Researcher: Which surface of this bacterial C_GCAxxG_C_C family protein does the nanobody cover?

Target: MESRVEQAIERHKRGFNCAQAVACTYCDLAGVSEDVMFRMMEGFGAGMGAMECTCGAVSGAVAVAGMKNSNGRDLANSKGKTYQLSRKITNEFREKNGSTVCKDLKGVETKQVLRSCDGCIADAAELVEKILFTQE

Starting nanobody: QVQLQESGGGLVQAGGSLRLSCAASGSTSSLVAMGWYRQAPGKQRELVAHSFIGGITIYADSVKGRFTISRDNAKNTVYLQMNSLKPEDTAVYYCNARDNGEYYTRKDYWGQGTQVTVSS

Computed backbone of the complex, before any changes:
């Protein structure tokens, strides 16, 4: 597929938070309307509101993994494979940036940014494409 | 530009120890991480350990508890203490330094590599 990383960054510039920017950019491929995804992911921004939890860009990528891979509530047998995808996304993000935790990435306590917000979005979007939507 | 100089590799018997060092020179003020990757013949380069700004360290699962990364910021030098070495640790070890720009750019600098050989 053509890369959508720049589209994710453009969404962020329009006022989407990091989770919305990543997740909404792939919502069509995940079978979710953009408005539903936008509303669902809003609470995941800023590391779930106070920067102490998971980076919103990572949460958005993981949400796409769930929407793409889940067999749905009537065939509740897909969580193991979905967890494998989520773990691959989070582990590769951590290898690139040192942490998946919002405050670490933004340098709240250290005063040194590990990765910018746009960098986190770009990294997470690349992982969505590589892990969820690339055919070799 | 950033230049990286590794040292400390060599031949050691299984169960032994080695200490690698990597000194960075040049435009080092923007580096966010320094660390080590390794590559065995016929395999892909893999993470061993990285030290990020803010005291954050990450290790490959295969080396946790045996290897320790440390940093001397005054010398722009990172060290890898490798204990309880196994033949599976045999590889060329590459120093890496990482610059994450404000936007979404990323630049990695690599050393020339140092051979570590662990004999049975």
């Amino acid at each position: 597929m053509e890369s959508r990383v720049e589209q994710a960054i453009e969404r962020h510039k329009r006022g989407f938070n990091c989770a919305q920017a990543v997740a909404c950019t792939y919502c069509d491929l995940a079978g979710v309307s953009e408005d539903v995804m936008f509303r669902m992911m809003e609470g995941f921004g800023a590391g779930m509101g106070a920067m102490e939890c998971t980076c919103g860009a990572v949460s958005g990528a993981v949400a796409v993994a769930g929407m793409k891979n889940s067999n749905g509530r009537d065939l509740a047998n897909s969580k193991g494979k979905t967890y494998q995808l989520s773990r691959k996304i989070t582990n590769e993000f951590r290898e690139k940036n040192g942490s998946t935790v919002c405050k670490d990435l933004k340098g709240v306590e250290t005063k040194q940014v590990l990765r910018s917000c746009d960098g986190c979005i770009a990294d997470a979007a690349e992982l969505v494409e590589k892990i969820l939507f690339t055919q070799e | 530009q950033v230049q990286l100089q590794e040292s400390g590799g060599g031949l050691v018997q299984a169960g032994g120890s080695l200490r690698l060092s990597c000194a960075a020179s040049g435009s080092t003020s923007s580096l966010v991480a320094m660390g080590w990757y390794r590559q065995a013949p016929g395999k892909q380069r893999e993470l061993v350990a990285h030290s990020f700004i803010g005291g954050i360290t990450i290790y490959a699962d295969s080396v946790k508890g045996r290897f320790t990364i440390s940093r001397d910021n005054a010398k722009n030098t990172v060290y890898l203490q490798m204990n309880s070495l196994k033949p599976e640790d045999t590889a060329v070890y590459y120093c890496n330094a990482r610059d994450n720009g404000e936007y979404y750019t990323r630049k990695d600098y690599w050393g020339q590599g140092t051979q570590v050989t662990v004999s049975s």

Modeller: A helix end and adjoining loop around target R94 to G98, and a stretch from Q112 to D123 with nearby I9. The binder's CDR2 lies mainly on the first patch, and CDR3 reaches both. Numbering is sequential along each chain, not by an antibody scheme. All structures and outcomes here are computed predictions, not measurements.

Researcher: Binder I58 in CDR2 touches target R94, E95 and G98, while Y103 in CDR3 rests on D118. How does I58L with Y103Q change binding?

Modeller: It boosts predicted binding, and this mutant becomes the working design. L58 keeps the same neighbours, and Q103 leaves target D118 but retains a backbone hydrogen bond to S116. The ring seems dispensable, though neither replacement can be credited alone.

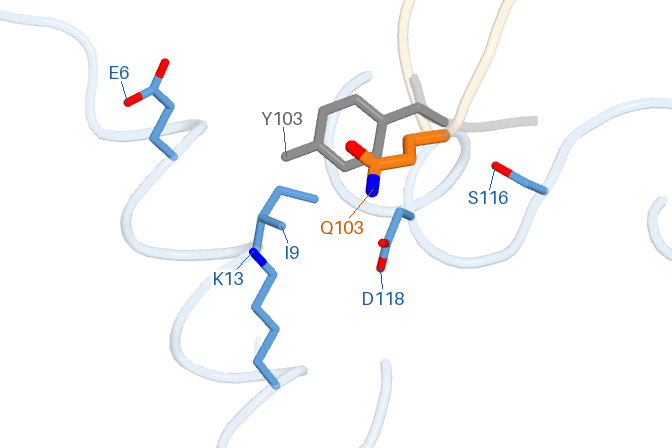
Y103Q near target S116 and D118, with the old side chain gray, the new one orange and target residues blue. Each close-up shows one of several predicted models, with close polar atoms joined by dashes; a bond that most other predictions lack is treated as absent in the text.

Researcher: Binder R106 in CDR3 forms a salt bridge with target D123 and hydrogen-bonds to N97, and Q103 bonds to S116. Does Q103Y with R106N hold on more tightly?

Modeller: Seemingly not; its modelled grip loosens. Y103 only grazes the target, and N106 just rests on target R115. Asparagine is short and neutral, so the lost salt bridge is a plausible cause.

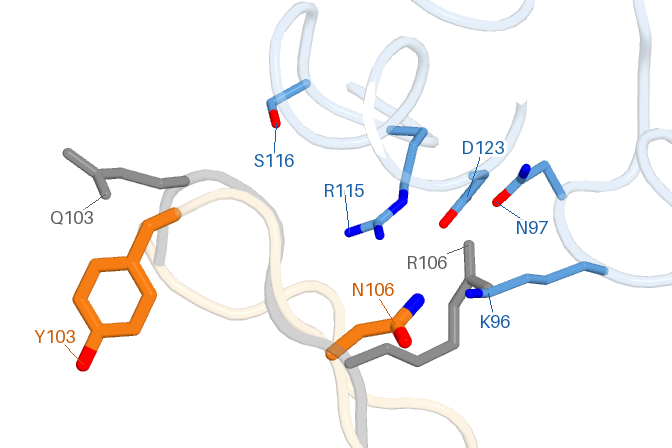
R106N and Q103Y with target N97, S116 and D123.

Researcher: Binder G54 in CDR2 brushes target T110 and Q112, and Y104 in CDR3 lies against I9, D118 and A122. Is G54L with Y104H stronger than the working design?

Modeller: No, it is predicted to be far weaker, with no reliable placement on the target. Leucine might strain the loop, or histidine might suit its patch poorly, but no contacts are available to decide.

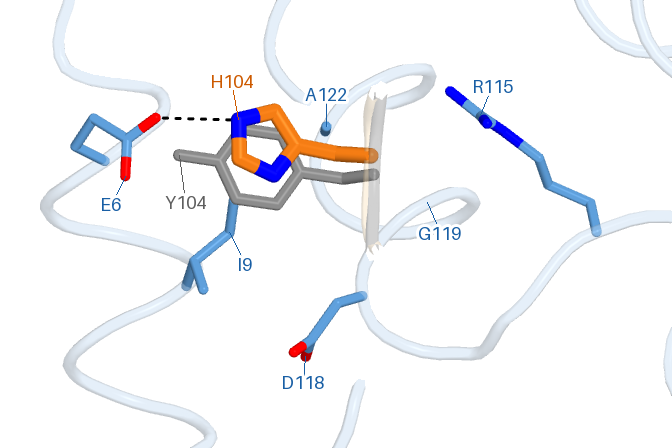
Y104H with target I9, D118 and A122.

Researcher: Binder L58 touches target R94, E95 and G98. With L58Y, plus Y104V at the patch around target A122, would the hold be firmer?

Modeller: No, about as firm in the prediction, so the working design stays. Y58 loses target G98, while V104 still reaches I9, D118 and A122 and keeps the backbone bond to R115. A small branched side chain apparently can serve there.

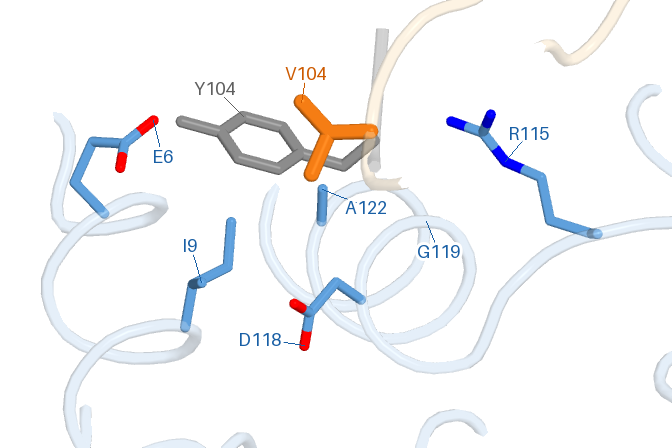
Y104V with target I9, R115, D118 and A122.

Researcher: What about Y104F with R106W, replacing the binder's tyrosine against target I9 and its arginine paired with D123?

Modeller: That sharply erodes predicted binding. F104 loses target I9, and W106 hydrogen-bonds to D123 but leaves N97. A neutral indole cannot form the salt bridge, which may account for part of the loss.

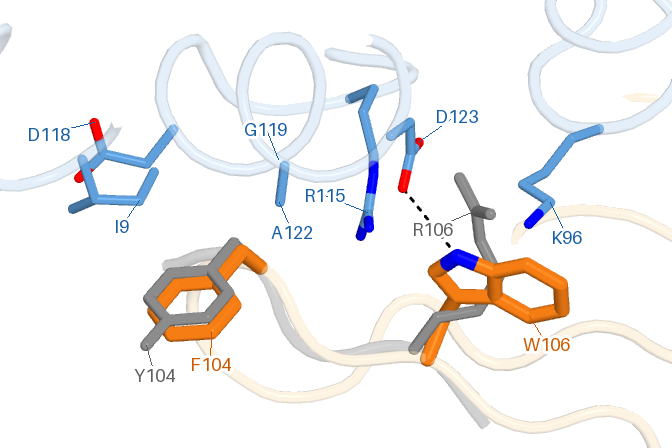
Y104F and R106W with target I9, K96, R115 and D123.

Researcher: Does L58R alone, replacing the leucine against target R94, E95 and G98, tighten the grip?

Modeller: Seemingly not; the computed grip loosens. R58 no longer touches target E95 and puts a positive charge near R94, so repulsion is a likely cause.

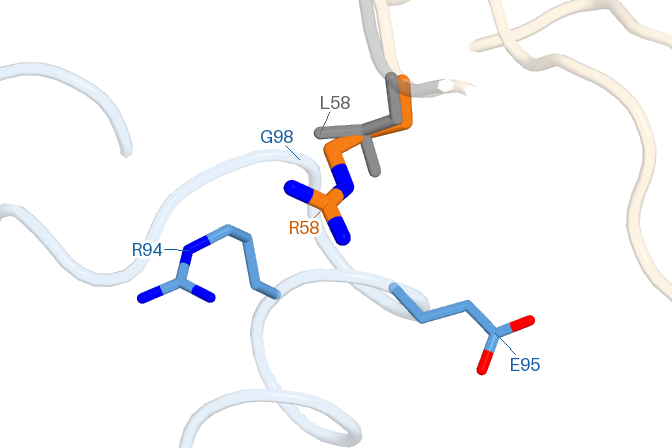
L58R with target R94, E95 and G98.

Researcher: Binder Q103 bonds to target S116, and Y104 covers I9, D118 and A122. Is Q103Y with Y104G stronger?

Modeller: No, it is predicted to be weaker. Y103 reaches target E6, I9 and A122, but G104 makes no lasting contact, and both it and binder T105 lack the earlier backbone bonds to target R115. The neighbouring ring apparently cannot compensate for a displaced backbone.

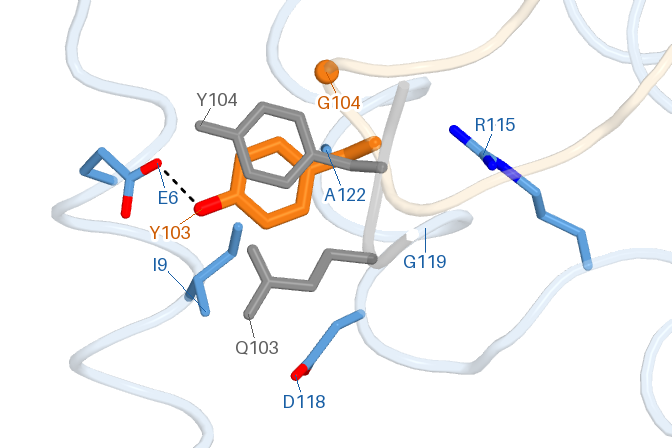
Q103Y and Y104G near target E6, I9 and R115, with the old binder laid onto the new pose.

Researcher: Binder F52 in CDR2 sits on target K96, N97, G98 and L114, and R106 pairs with D123. Would F52Y with R106A hold more firmly?

Modeller: No, far less firmly in the model. Y52 gains a hydrogen bond to the backbone of target E95 but loses K96 and L114, while A106 gives up the links to N97 and D123. Either replacement could be costly.

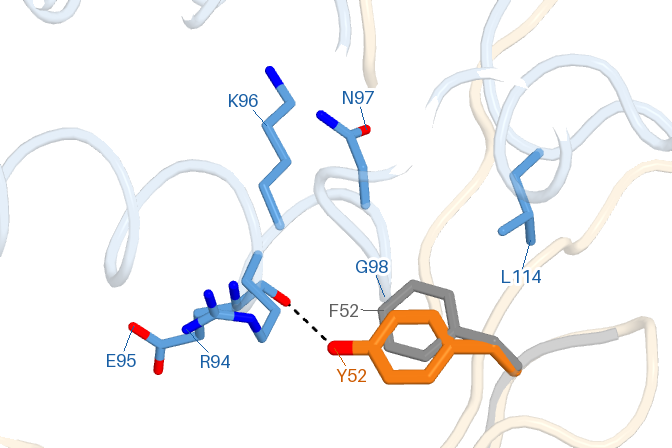
F52Y with target E95, K96, N97, G98 and L114.

Researcher: How does F52I alone, replacing the ring that spans target K96 to G98 and L114, affect binding?

Modeller: It erodes predicted binding. I52 keeps target G98 and L114 but misses K96 and N97. Hydrophobicity alone seems insufficient without a ring's broad face.

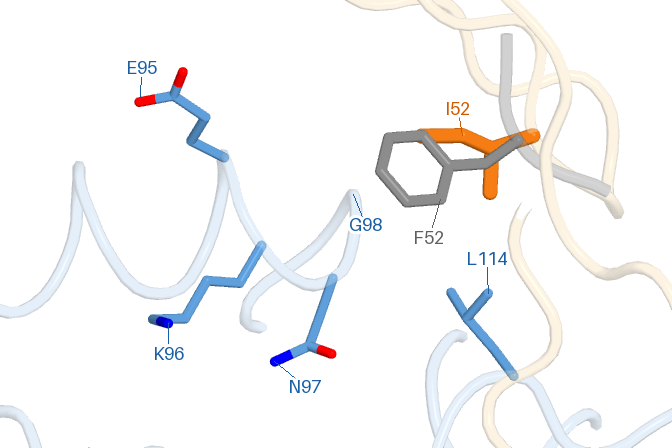
F52I with target K96, N97, G98 and L114.

Researcher: Binder T105 in CDR3 hydrogen-bonds through its backbone to target R115. Does T105E hold on more tightly?

Modeller: Seemingly not; the modelled grip stays similar, and T105 is kept. E105 makes the same bond and no salt bridge, suggesting that the backbone does the work here.

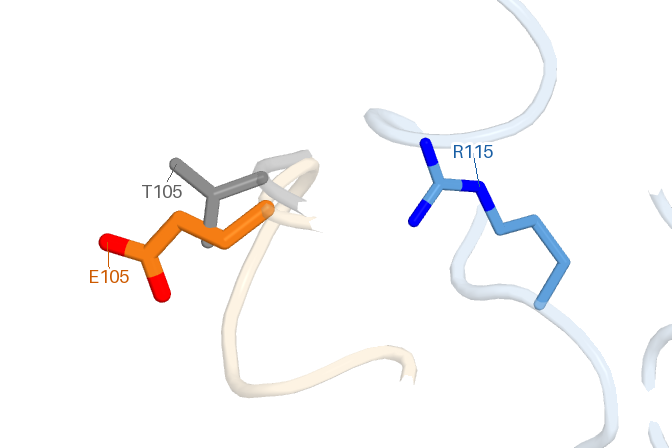
T105E beside target R115.

Researcher: Is T105N with R106P stronger? It replaces the binder residues that bond to target R115, N97 and D123.

Modeller: No, it is predicted to be much weaker. N105 has no stable contact, P106 only rests on target R115, and binder Q103 loses its bond to target S116. Proline removes the charge and restricts the backbone, possibly disturbing the whole loop.

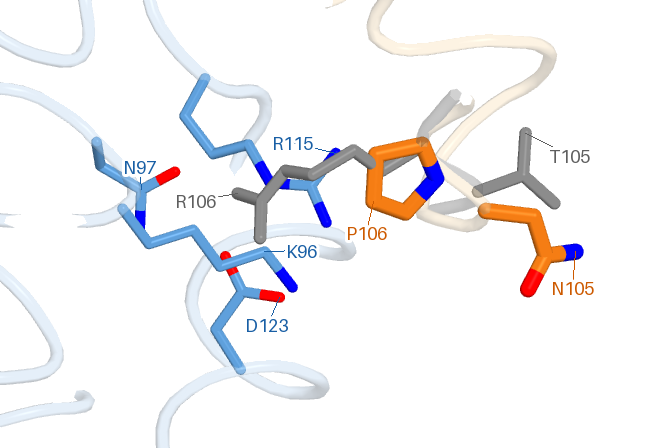
R106P and T105N with target N97, R115 and D123.

Researcher: With F52G removing the ring from target K96, N97, G98 and L114, would the hold be firmer?

Modeller: No, it is expected to be far looser, and no trustworthy bound arrangement emerges. Glycine presumably leaves that surface uncovered and makes CDR2 more flexible.

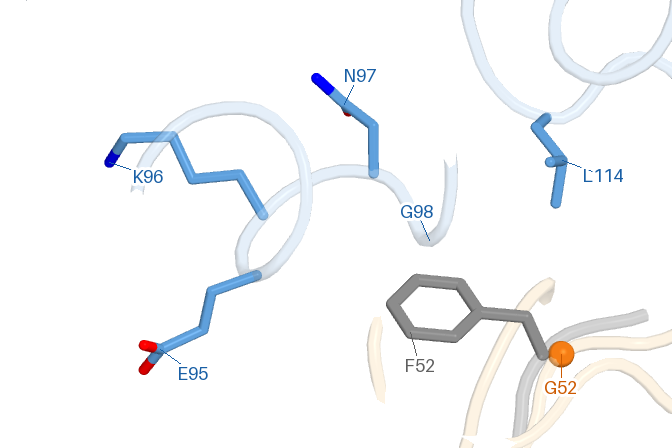
F52G near target K96, N97, G98 and L114, with the mutant laid onto the earlier design's pose.

Researcher: And what does F52W do, enlarging the ring on those same target residues?

Modeller: It boosts predicted binding and becomes the working design. W52 keeps all those neighbours, although binder I56 loses target G98. The broader indole probably covers the patch more fully.

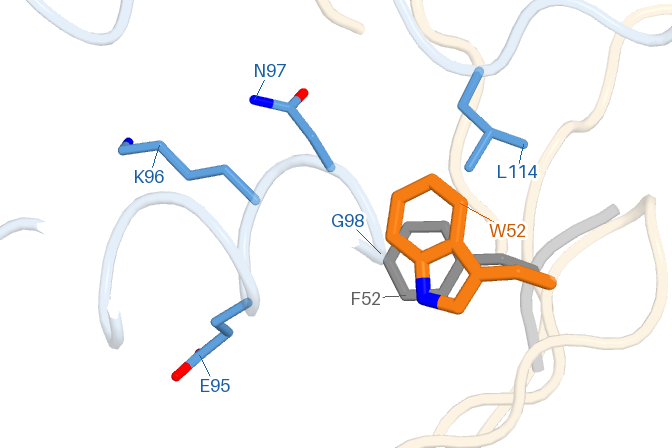
F52W with target K96, N97, G98 and L114.

Researcher: Binder W52 now covers that patch, and Y104 hydrogen-bonds to target E6 and touches I9, D118 and A122. Does W52L with Y104D grip more tightly?

Modeller: Seemingly not; the predicted grip is far looser, with no dependable pose. Leucine lacks the ring's breadth, and aspartate could be repelled by target D118, but both explanations are conjecture.

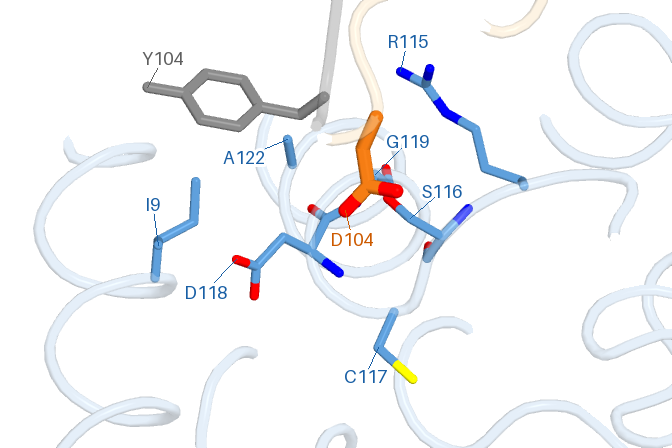
Y104D near target I9, D118 and A122, with the mutant laid onto the earlier design's pose.

Researcher: Is Y104V with R106Y stronger, replacing the binder's partners for target E6 and D123?

Modeller: No, much weaker by prediction. V104 keeps target I9 and A122, while Y106 bonds to the backbone of K96 but loses N97 and D123. Valine was tolerated alongside L58Y, so suspicion falls mainly on removing the arginine.

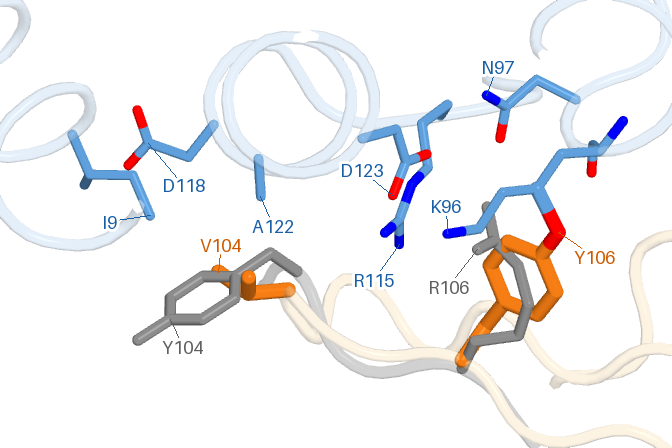
Y104V and R106Y with target I9, K96, A122 and D123.

Researcher: In CDR3, binder N100 hydrogen-bonds to target N97 and the backbone of L114, and the backbone of E102 bonds to S116. Would N100W with E102Q hold more firmly?

Modeller: No, far less firmly as modelled. W100 keeps the bond to target L114 but merely touches N97. Q102 has no persistent contact, and binder Q103 and T105 lose their backbone bonds. The bulky indole may push CDR3 out of position, though it is not tested alone.

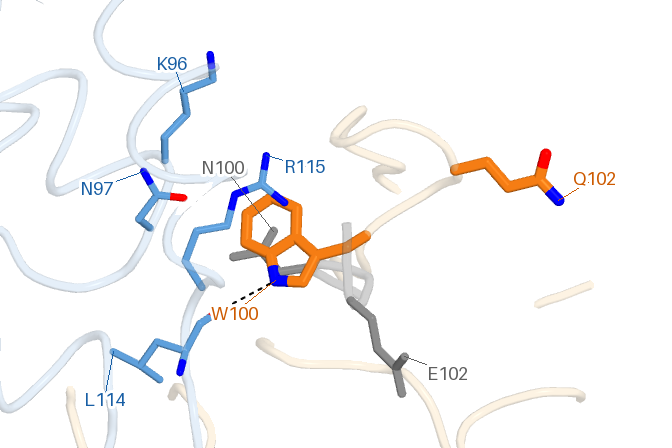
N100W and E102Q with target N97, L114 and R115.

Researcher: Binder I53 in CDR2 touches target Q112 and L114, and Y104 contacts E6, I9, D118 and A122. How does I53Q with Y104T change binding?

Modeller: It boosts predicted binding, and both replacements enter the working design. Q53 keeps only target Q112, while T104 keeps D118, A122 and the backbone bond to R115. Contacts are lost rather than added, so they do not explain the gain.

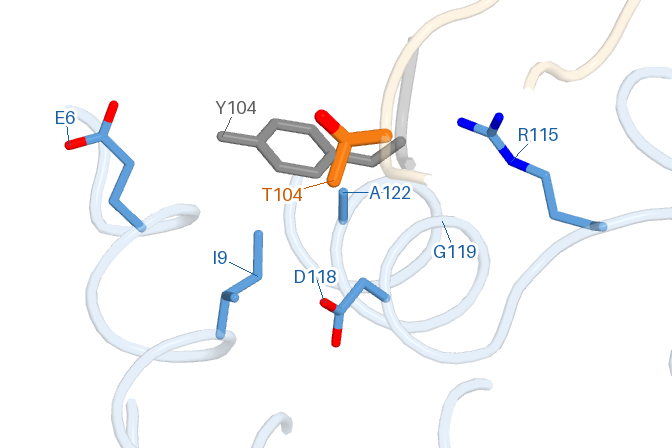
Y104T with target R115, D118 and A122.

Researcher: Does W52Y, replacing the indole on target K96, N97, G98 and L114, hold on more tightly?

Modeller: Seemingly not; the computed grip loosens greatly. Y52 hydrogen-bonds to the backbone of target E95 and K96 but no longer packs against K96, and binder E102 loses its bond to target S116. Satisfying the hydroxyl may pull the ring from its best position, which also fits F52Y.

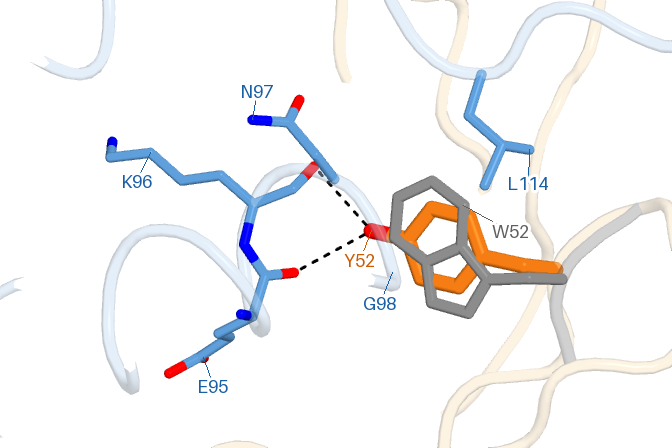
W52Y with target E95, K96, N97, G98 and L114.

Researcher: Which design is best overall?

Modeller: The one carrying F52W, I53Q, I58L, Y103Q and Y104T. It has a confidently modelled interface and is predicted to bind far better than the starting nanobody.

Final nanobody: QVQLQESGGGLVQAGGSLRLSCAASGSTSSLVAMGWYRQAPGKQRELVAHSWQGGITLYADSVKGRFTISRDNAKNTVYLQMNSLKPEDTAVYYCNARDNGEQTTRKDYWGQGTQVTVSS

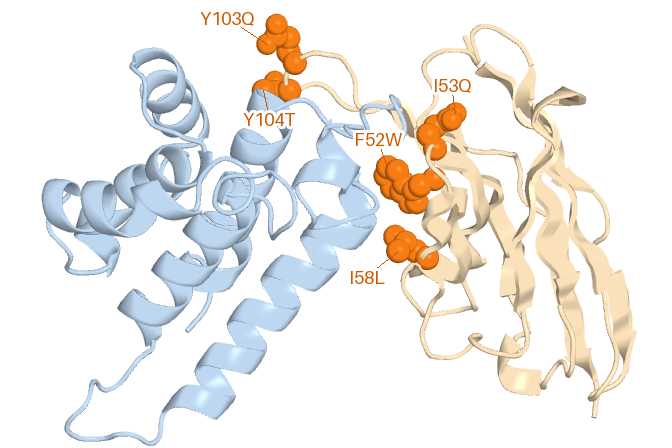
The final complex, with the target pale blue, the binder pale orange and the side chains that differ from the start as orange spheres.

Researcher: What does this target want from a binder?

Modeller: The predictions favor a broad ring without a hydroxyl at binder position 52, preferably tryptophan, over target K96 to G98 and L114. They favor arginine at binder 106, reaching target N97 and D123; every mutant lacking it fares worse, though each carries a second replacement.

They also favor a CDR3 whose backbone, from 102 to 105, bonds to target R115 and S116, with binder N100 linking target N97 and L114. Within that loop, glutamine serves at 103, compact threonine or valine can serve at 104, and 105 accepts threonine or glutamate. Binder 58 suits an uncharged side chain such as leucine.

The predictions argue against tyrosine, glycine or aliphatic residues at binder 52, positive charge at 58 beside target R94 and, less certainly, glycine or proline in that stretch of CDR3 or bulk at 100.